Covering an oily patch on a protein is awkward when charged groups lie among the hydrophobic ones, because shielding a charge from water costs energy unless the binder offers it a partner. The site here, on a UspA domain-containing protein from Eubacteriales, poses that problem: its helices and strands mix phenylalanines and leucines with many acidic side chains. The binder is a nanobody with three variable loops, CDR1 to CDR3. All structures and outcomes here are computed predictions, and none comes from an experiment.

Target sequence: MKKRKVLIPIDGSEKSLESLKYLKEYYSPEKVEIILLHVREIVFIDGMSVSDELRDAELIGKRILDKASSLIEEYDCKCEFLFGYAADEILNYAEENDIDVIVMAKNTQKKFVALVGSVTAHVAKKTKCTLVIVPEV

Starting nanobody: QVQLVESGGGLVQPGGSLRLSCVASGFTISRYFMNWFRQAPGKEREFVAGVIGRRGNTYYADSVKGRFTVSRDDAKNTVYLQMNSLKPEDTGVYYCKRFGFTGNGGLWGQGTQVTVSS

Structure prediction before any mutation:
Amino acid sequence: MKKRKVLIPIDGSEKSLESLKYLKEYYSPEKVEIILLHVREIVFIDGMSVSDELRDAELIGKRILDKASSLIEEYDCKCEFLFGYAADEILNYAEENDIDVIVMAKNTQKKFVALVGSVTAHVAKKTKCTLVIVPEV
Amino acid sequence: QVQLVESGGGLVQPGGSLRLSCVASGFTISRYFMNWFRQAPGKEREFVAGVIGRRGNTYYADSVKGRFTVSRDDAKNTVYLQMNSLKPEDTGVYYCKRFGFTGNGGLWGQGTQVTVSS
């Protein structure tokens, strides 16, 4: 039986990790292959060591993805870490890897003035595959 | 299948120039942070230069600013490193890297040796 490929962007916030709880509720492990994706924006400031920043970003990205994957050990799961702009990288990855479903949190910011986060809104506007937006708990 | 293949290394005198190439297959380089790293004997790999995103912004280590230029040719899916005014301190194995990681680790090429010696 062909497994659906499900892409789940993870930004390290508690809200982004809560979409994993909804994954477990609605998707059986035997029916899906999970890709956890963390995207880090690159901001280099004068006087900053580029080598140190890249090393730190890799370490932080690994911790974020290890934590997320530990919450879904029963699933067939692959972790991906990319630099770039989050919405663009999510859309590009989904297209290049024939992703069937993207599962995203509605808003990962601490403030509640925005109903839909900017990354989620951009993906919703441009995606060509199924998008699931997980509400706040 | 994703792959990076470096070429263009060699032996050059101080003050000379070399142009390194990194041909990518299995993915589109303009969608990723593409980097050059180098490793001198007994030292850790260190960042040299990189180019990122659709806008093609470039970044350089302080030790190479003004002497090295990173560029890419999206039609050939190739990243270049033009190295001018080479110094003995630039000696090492130069690696192309797609930054980030997939499953078991990042994507690196096998490297090309650059030796700057009289």

Residues are numbered sequentially along each chain, not by an antibody scheme. Each mutant is built on and compared with the baseline, the best design so far.

What does G103->F do in the binder's CDR3? It is predicted to be tolerated, with no real gain or loss, so the baseline stays. The glycine only grazes the target's C79, whereas the ring rests against C79, K62 and L65. The binder's neighboring T102, however, loses its hydrogen bond and packing with the target's E80, which may cancel the benefit.

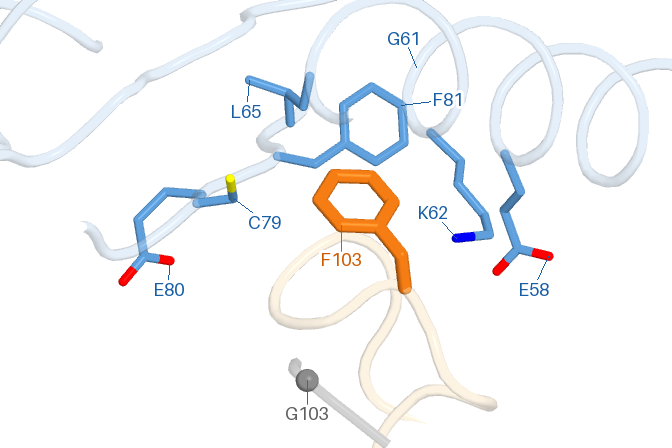
G103->F near the target's K62, L65 and C79, with the old binder overlaid on the new pose; old side chains are gray, new ones orange and target residues blue. Only one of the repeated predictions is pictured each time, with dashes for its possible hydrogen bonds; the text goes by what most predictions agree on, which may be fewer bonds.

How does the CDR3 combination G100->M/T102->K/G103->Q fare? It is predicted to be damaging and is dropped. In the baseline, the two glycines lightly touch the target and T102 hydrogen-bonds to the target's E80. The mutant cannot be placed reliably, and no single change can be blamed.

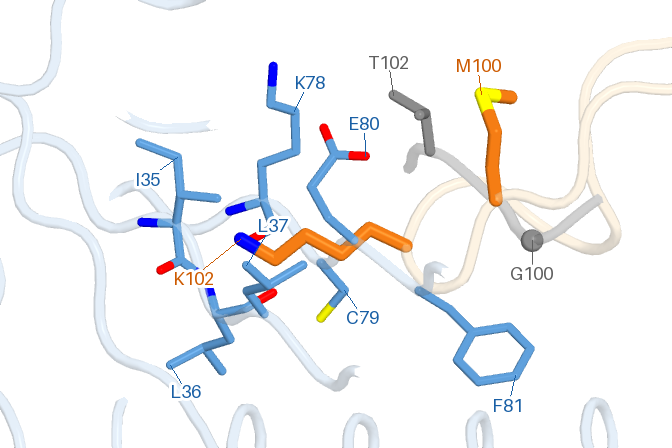
T102->K and G100->M overlaid on the earlier design's pose, with target residues including C79, E80 and F81.

What about G100->P alone? This change is predicted to be damaging, so glycine stays. Binder G100 brushes the target's E58 and F81, while the proline mutant has no dependable binding geometry. Proline's ring may crowd the spot or prevent a backbone shape the loop needs.

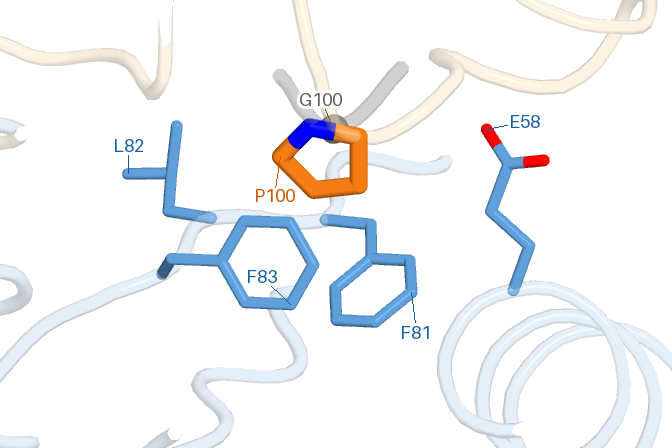
G100->P beside the target's E58, F81, L82 and F83.

What follows from Y59->I, by the binder's CDR2? The mutant is predicted to be highly advantageous and becomes the baseline. Both side chains lie against the target's F44, so the local contact does not explain the gain. The differences appear in CDR3: F99 reaches the target's A57, the G100 backbone hydrogen-bonds to the target's E58, and T102 loses its bond to the target's E80.

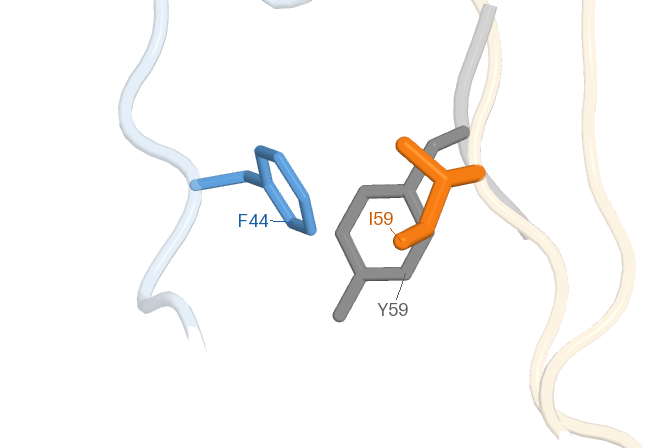
Y59->I next to the target's F44.

How does S30->R/I52->N/I59->Y compare? Together these changes are predicted to be advantageous, and all are carried forward. In CDR1, position 30 makes no lasting contact before or after. In CDR2, N52 keeps isoleucine's contact with the target's F83 and adds a hydrogen bond to its backbone, while the restored Y59 touches both F44 and F83 of the target. The binder's R31, F47 and R54 also gain contacts. Credit cannot be divided, but tyrosine at 59 is evidently compatible with an improved design.

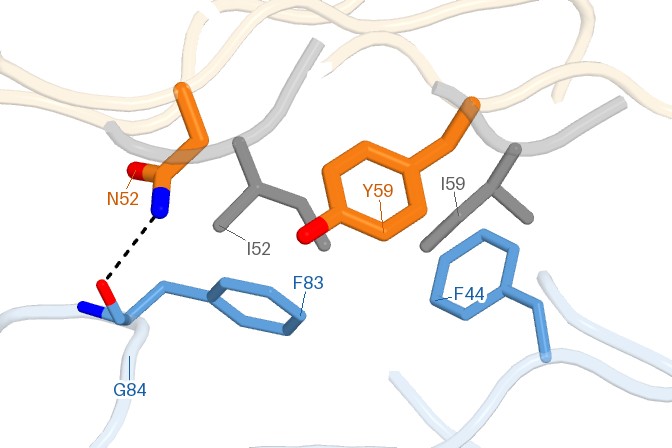
I52->N and I59->Y with the target's F44, F83 and G84.

What does G100->P do on this baseline? It is predicted to be severely damaging and is discarded. The glycine backbone now hydrogen-bonds to the target's E58, and proline again leaves the binder's placement uncertain. Proline lacks a backbone NH to donate, but it also hurt before this bond appeared, so loop shape or crowding probably matters too.

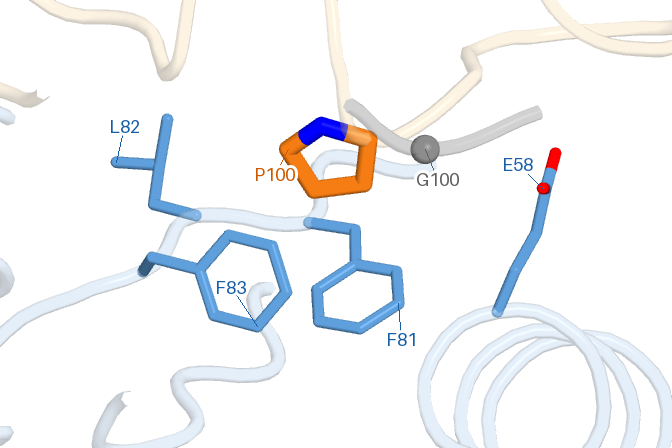
G100->P in the updated baseline, near the target's E58 and F81.

What happens with F99->S in CDR3? Phenylalanine is kept, because serine is predicted to be very damaging. The ring nestles among the target's L54, A57, E58, F81 and F83, of which serine retains only F83. The binder moves, making some new contacts but losing others, including the hydrogen bond from its Y32 to the target's E80. The ring seems to anchor the interface in this largely hydrophobic hollow.

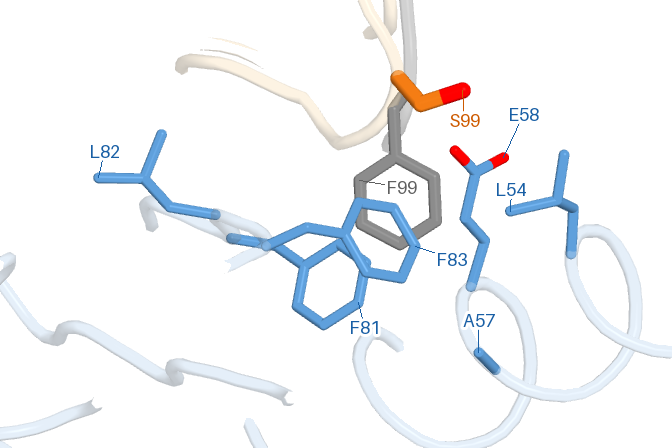
F99->S among the target's L54, A57, E58, F81 and F83.

And R31->Y/R54->L/G100->N, with a change in each loop? The set is predicted to be strongly damaging and is not kept. In the baseline, binder R31 forms a salt bridge with the target's E96, R54 hydrogen-bonds to the target's N92, and G100 holds its backbone bond. The mutant yields no trustworthy complex. Losing positive charge beside an acidic helix could be responsible, but so could replacing the glycine.

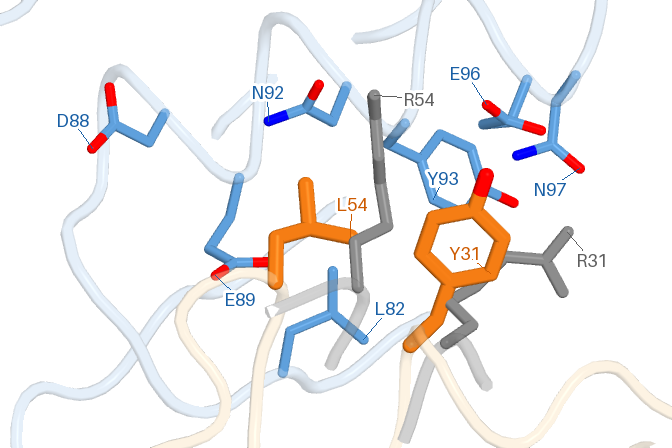
R31->Y and R54->L with target residues including L82, N92, Y93 and E96.

Where does F99->Q lead? The change is predicted to be heavily damaging, and the baseline stands. Glutamine still reaches the target's L54, E58 and F83 and even hydrogen-bonds to E58, but it misses A57 and F81. Taken with serine, this suggests that a polar side chain cannot replace the ring's broad nonpolar surface, even with an extra hydrogen bond.

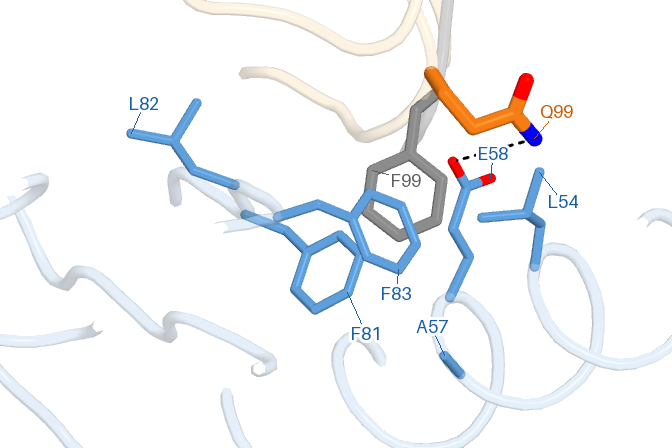
F99->Q among the target's L54, E58, F81 and F83.

What is the effect of F101->Y in CDR3? Tyrosine is predicted to be advantageous and joins the baseline. The phenylalanine leans only on the target's K62, while tyrosine also meets L65, C79 and F81 and hydrogen-bonds to D66. An aromatic ring with a polar tip plausibly suits this boundary between oily and charged surface. Farther off, binder R30 gains a salt bridge to the target's E96.

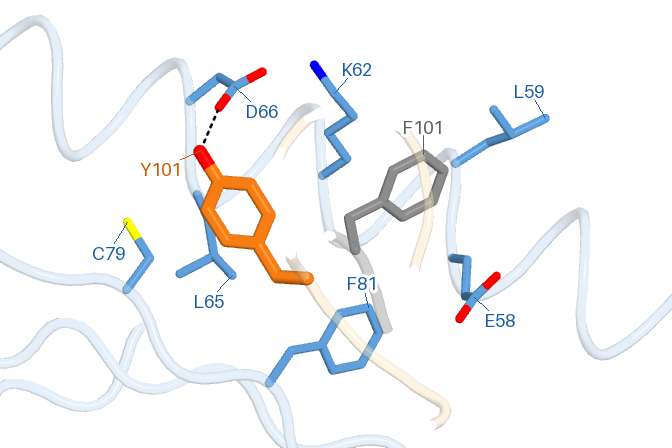
F101->Y with the target's K62, L65, D66, C79 and F81.

How does G106->R, farther along CDR3, turn out? It is predicted to be advantageous and is adopted. The glycine has no regular partner, whereas arginine forms a salt bridge with the target's E58, the likely source of the gain. That apparently outweighs some costs: the binder's K65 loses a salt bridge to the target's D46, and the binder's E44 comes near the target's similarly negative D52.

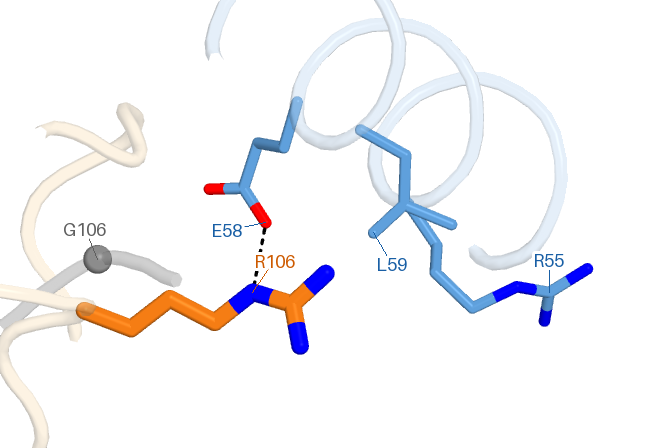
G106->R beside the target's R55, E58 and L59.

What does Y101->F do now? Removing the hydroxyl is predicted to be damaging, so tyrosine remains. In this baseline it lies along the target's E58, L59 and K62, while phenylalanine sits against K62, L65 and F81. Binder R54 also loses a salt bridge to the target's E95. Tyrosine is preferred in both directions, but its bond to the target's D66 is absent here and cannot be the whole reason.

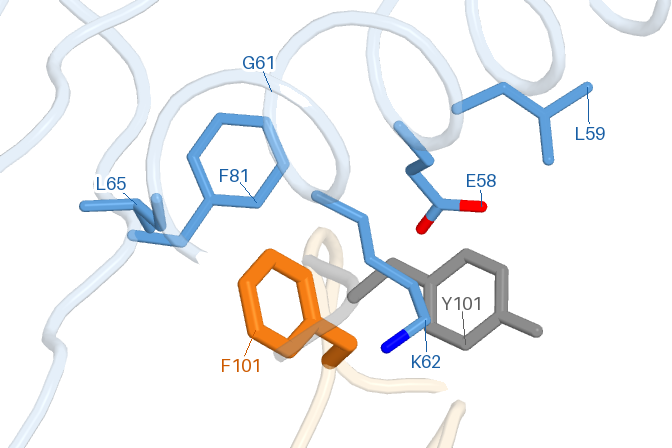
Y101->F near the target's E58, L59, K62, L65 and F81.

What comes of R55->N in the binder's CDR2? This mutant is predicted to be damaging and is set aside. The arginine only skims the target's D88, and asparagine finds no consistent contact. So faint a contact explains little, though a positive charge may help at a distance on this acidic surface.

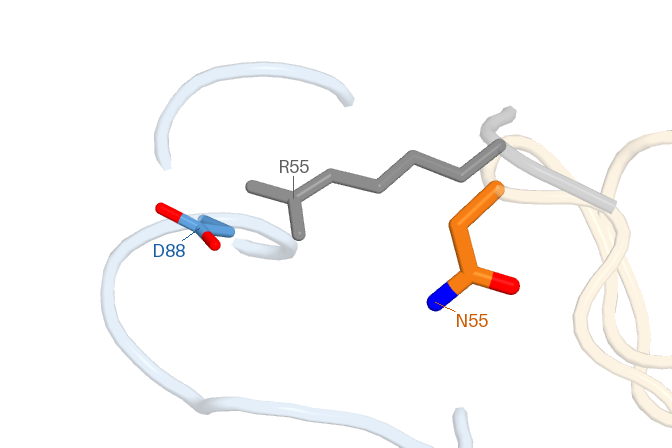
Binder change R55->N near the target's D88.

How does CDR3 respond to G100->H? Histidine is predicted to be severely damaging, and glycine is retained. The backbone hydrogen bond to the target's E58 gives way to a glancing touch. Despite some new packing elsewhere, the binder's R30 and Y32 lose their polar links to the target's E96 and E80. As with proline, the loop seems to need glycine's small size or flexibility.

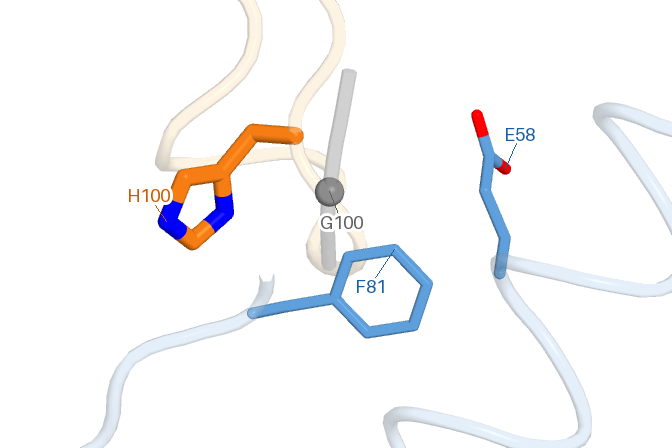
G100->H beside the target's E58 and F81.

What is the result of Y59->F/R98->A/T102->L? The combination is predicted to be very damaging and leaves the baseline in place. There, binder Y59 contacts the target's F44 and F83, R98 grazes its E58, and T102 touches its C79. All three changes remove polar groups, but with no credible arrangement for the mutant, the cause remains unresolved.

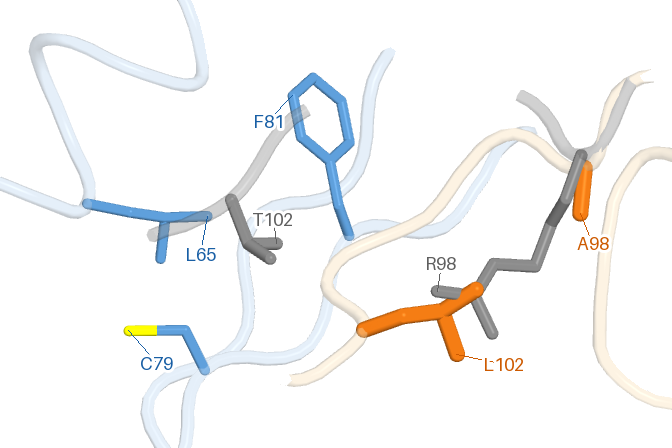
T102->L and R98->A overlaid on the earlier design's pose, with the target's L65, C79 and F81.

The best design overall carries S30->R/I52->N/F101->Y/G106->R, with position 59 back at its original tyrosine. It is predicted to be far better than the start, and its interface is modelled with confidence.

Final nanobody: QVQLVESGGGLVQPGGSLRLSCVASGFTIRRYFMNWFRQAPGKEREFVAGVNGRRGNTYYADSVKGRFTVSRDDAKNTVYLQMNSLKPEDTGVYYCKRFGYTGNGRLWGQGTQVTVSS

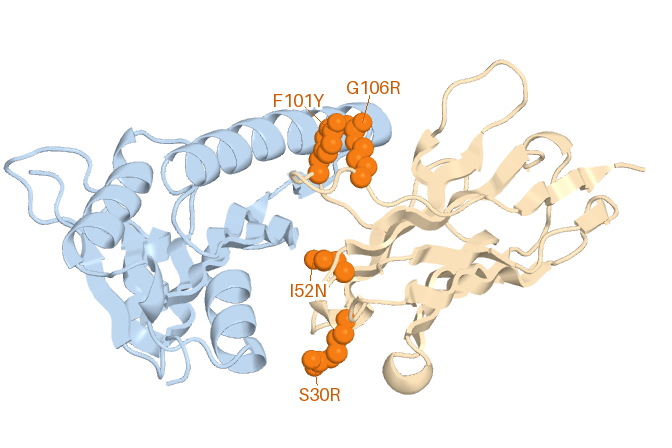
The whole final complex, with the target pale blue, the binder pale orange and side chains that differ from the start as orange spheres.

For this target, the predictions favor a hydrophobic center bordered by polar and positive groups. The clearest preferences lie in the binder's CDR3: phenylalanine at 99 against the target's L54, F81 and F83, glycine at 100 with its backbone bonded to the target's E58, tyrosine at 101, and arginine at 106, which joins binder K97 in pairing with that same glutamate.

Around this center, binder F33, F47 and Y59 cover the target's F44 and F83, although position 59 also does well as isoleucine. Binder N52 and Y32 supply hydrogen bonds, and R30, R31 and R54 meet the acidic helix bearing the target's E95 and E96. These roles rest on modelled contacts rather than isolated changes, while arginine at binder position 55 is directly favored over asparagine.

The predictions argue against polar replacements at 99, proline or bulk at 100, and stripping the hydroxyl from 101 or the charge from 55. Added contact alone, as with phenylalanine at 103, need not improve a design.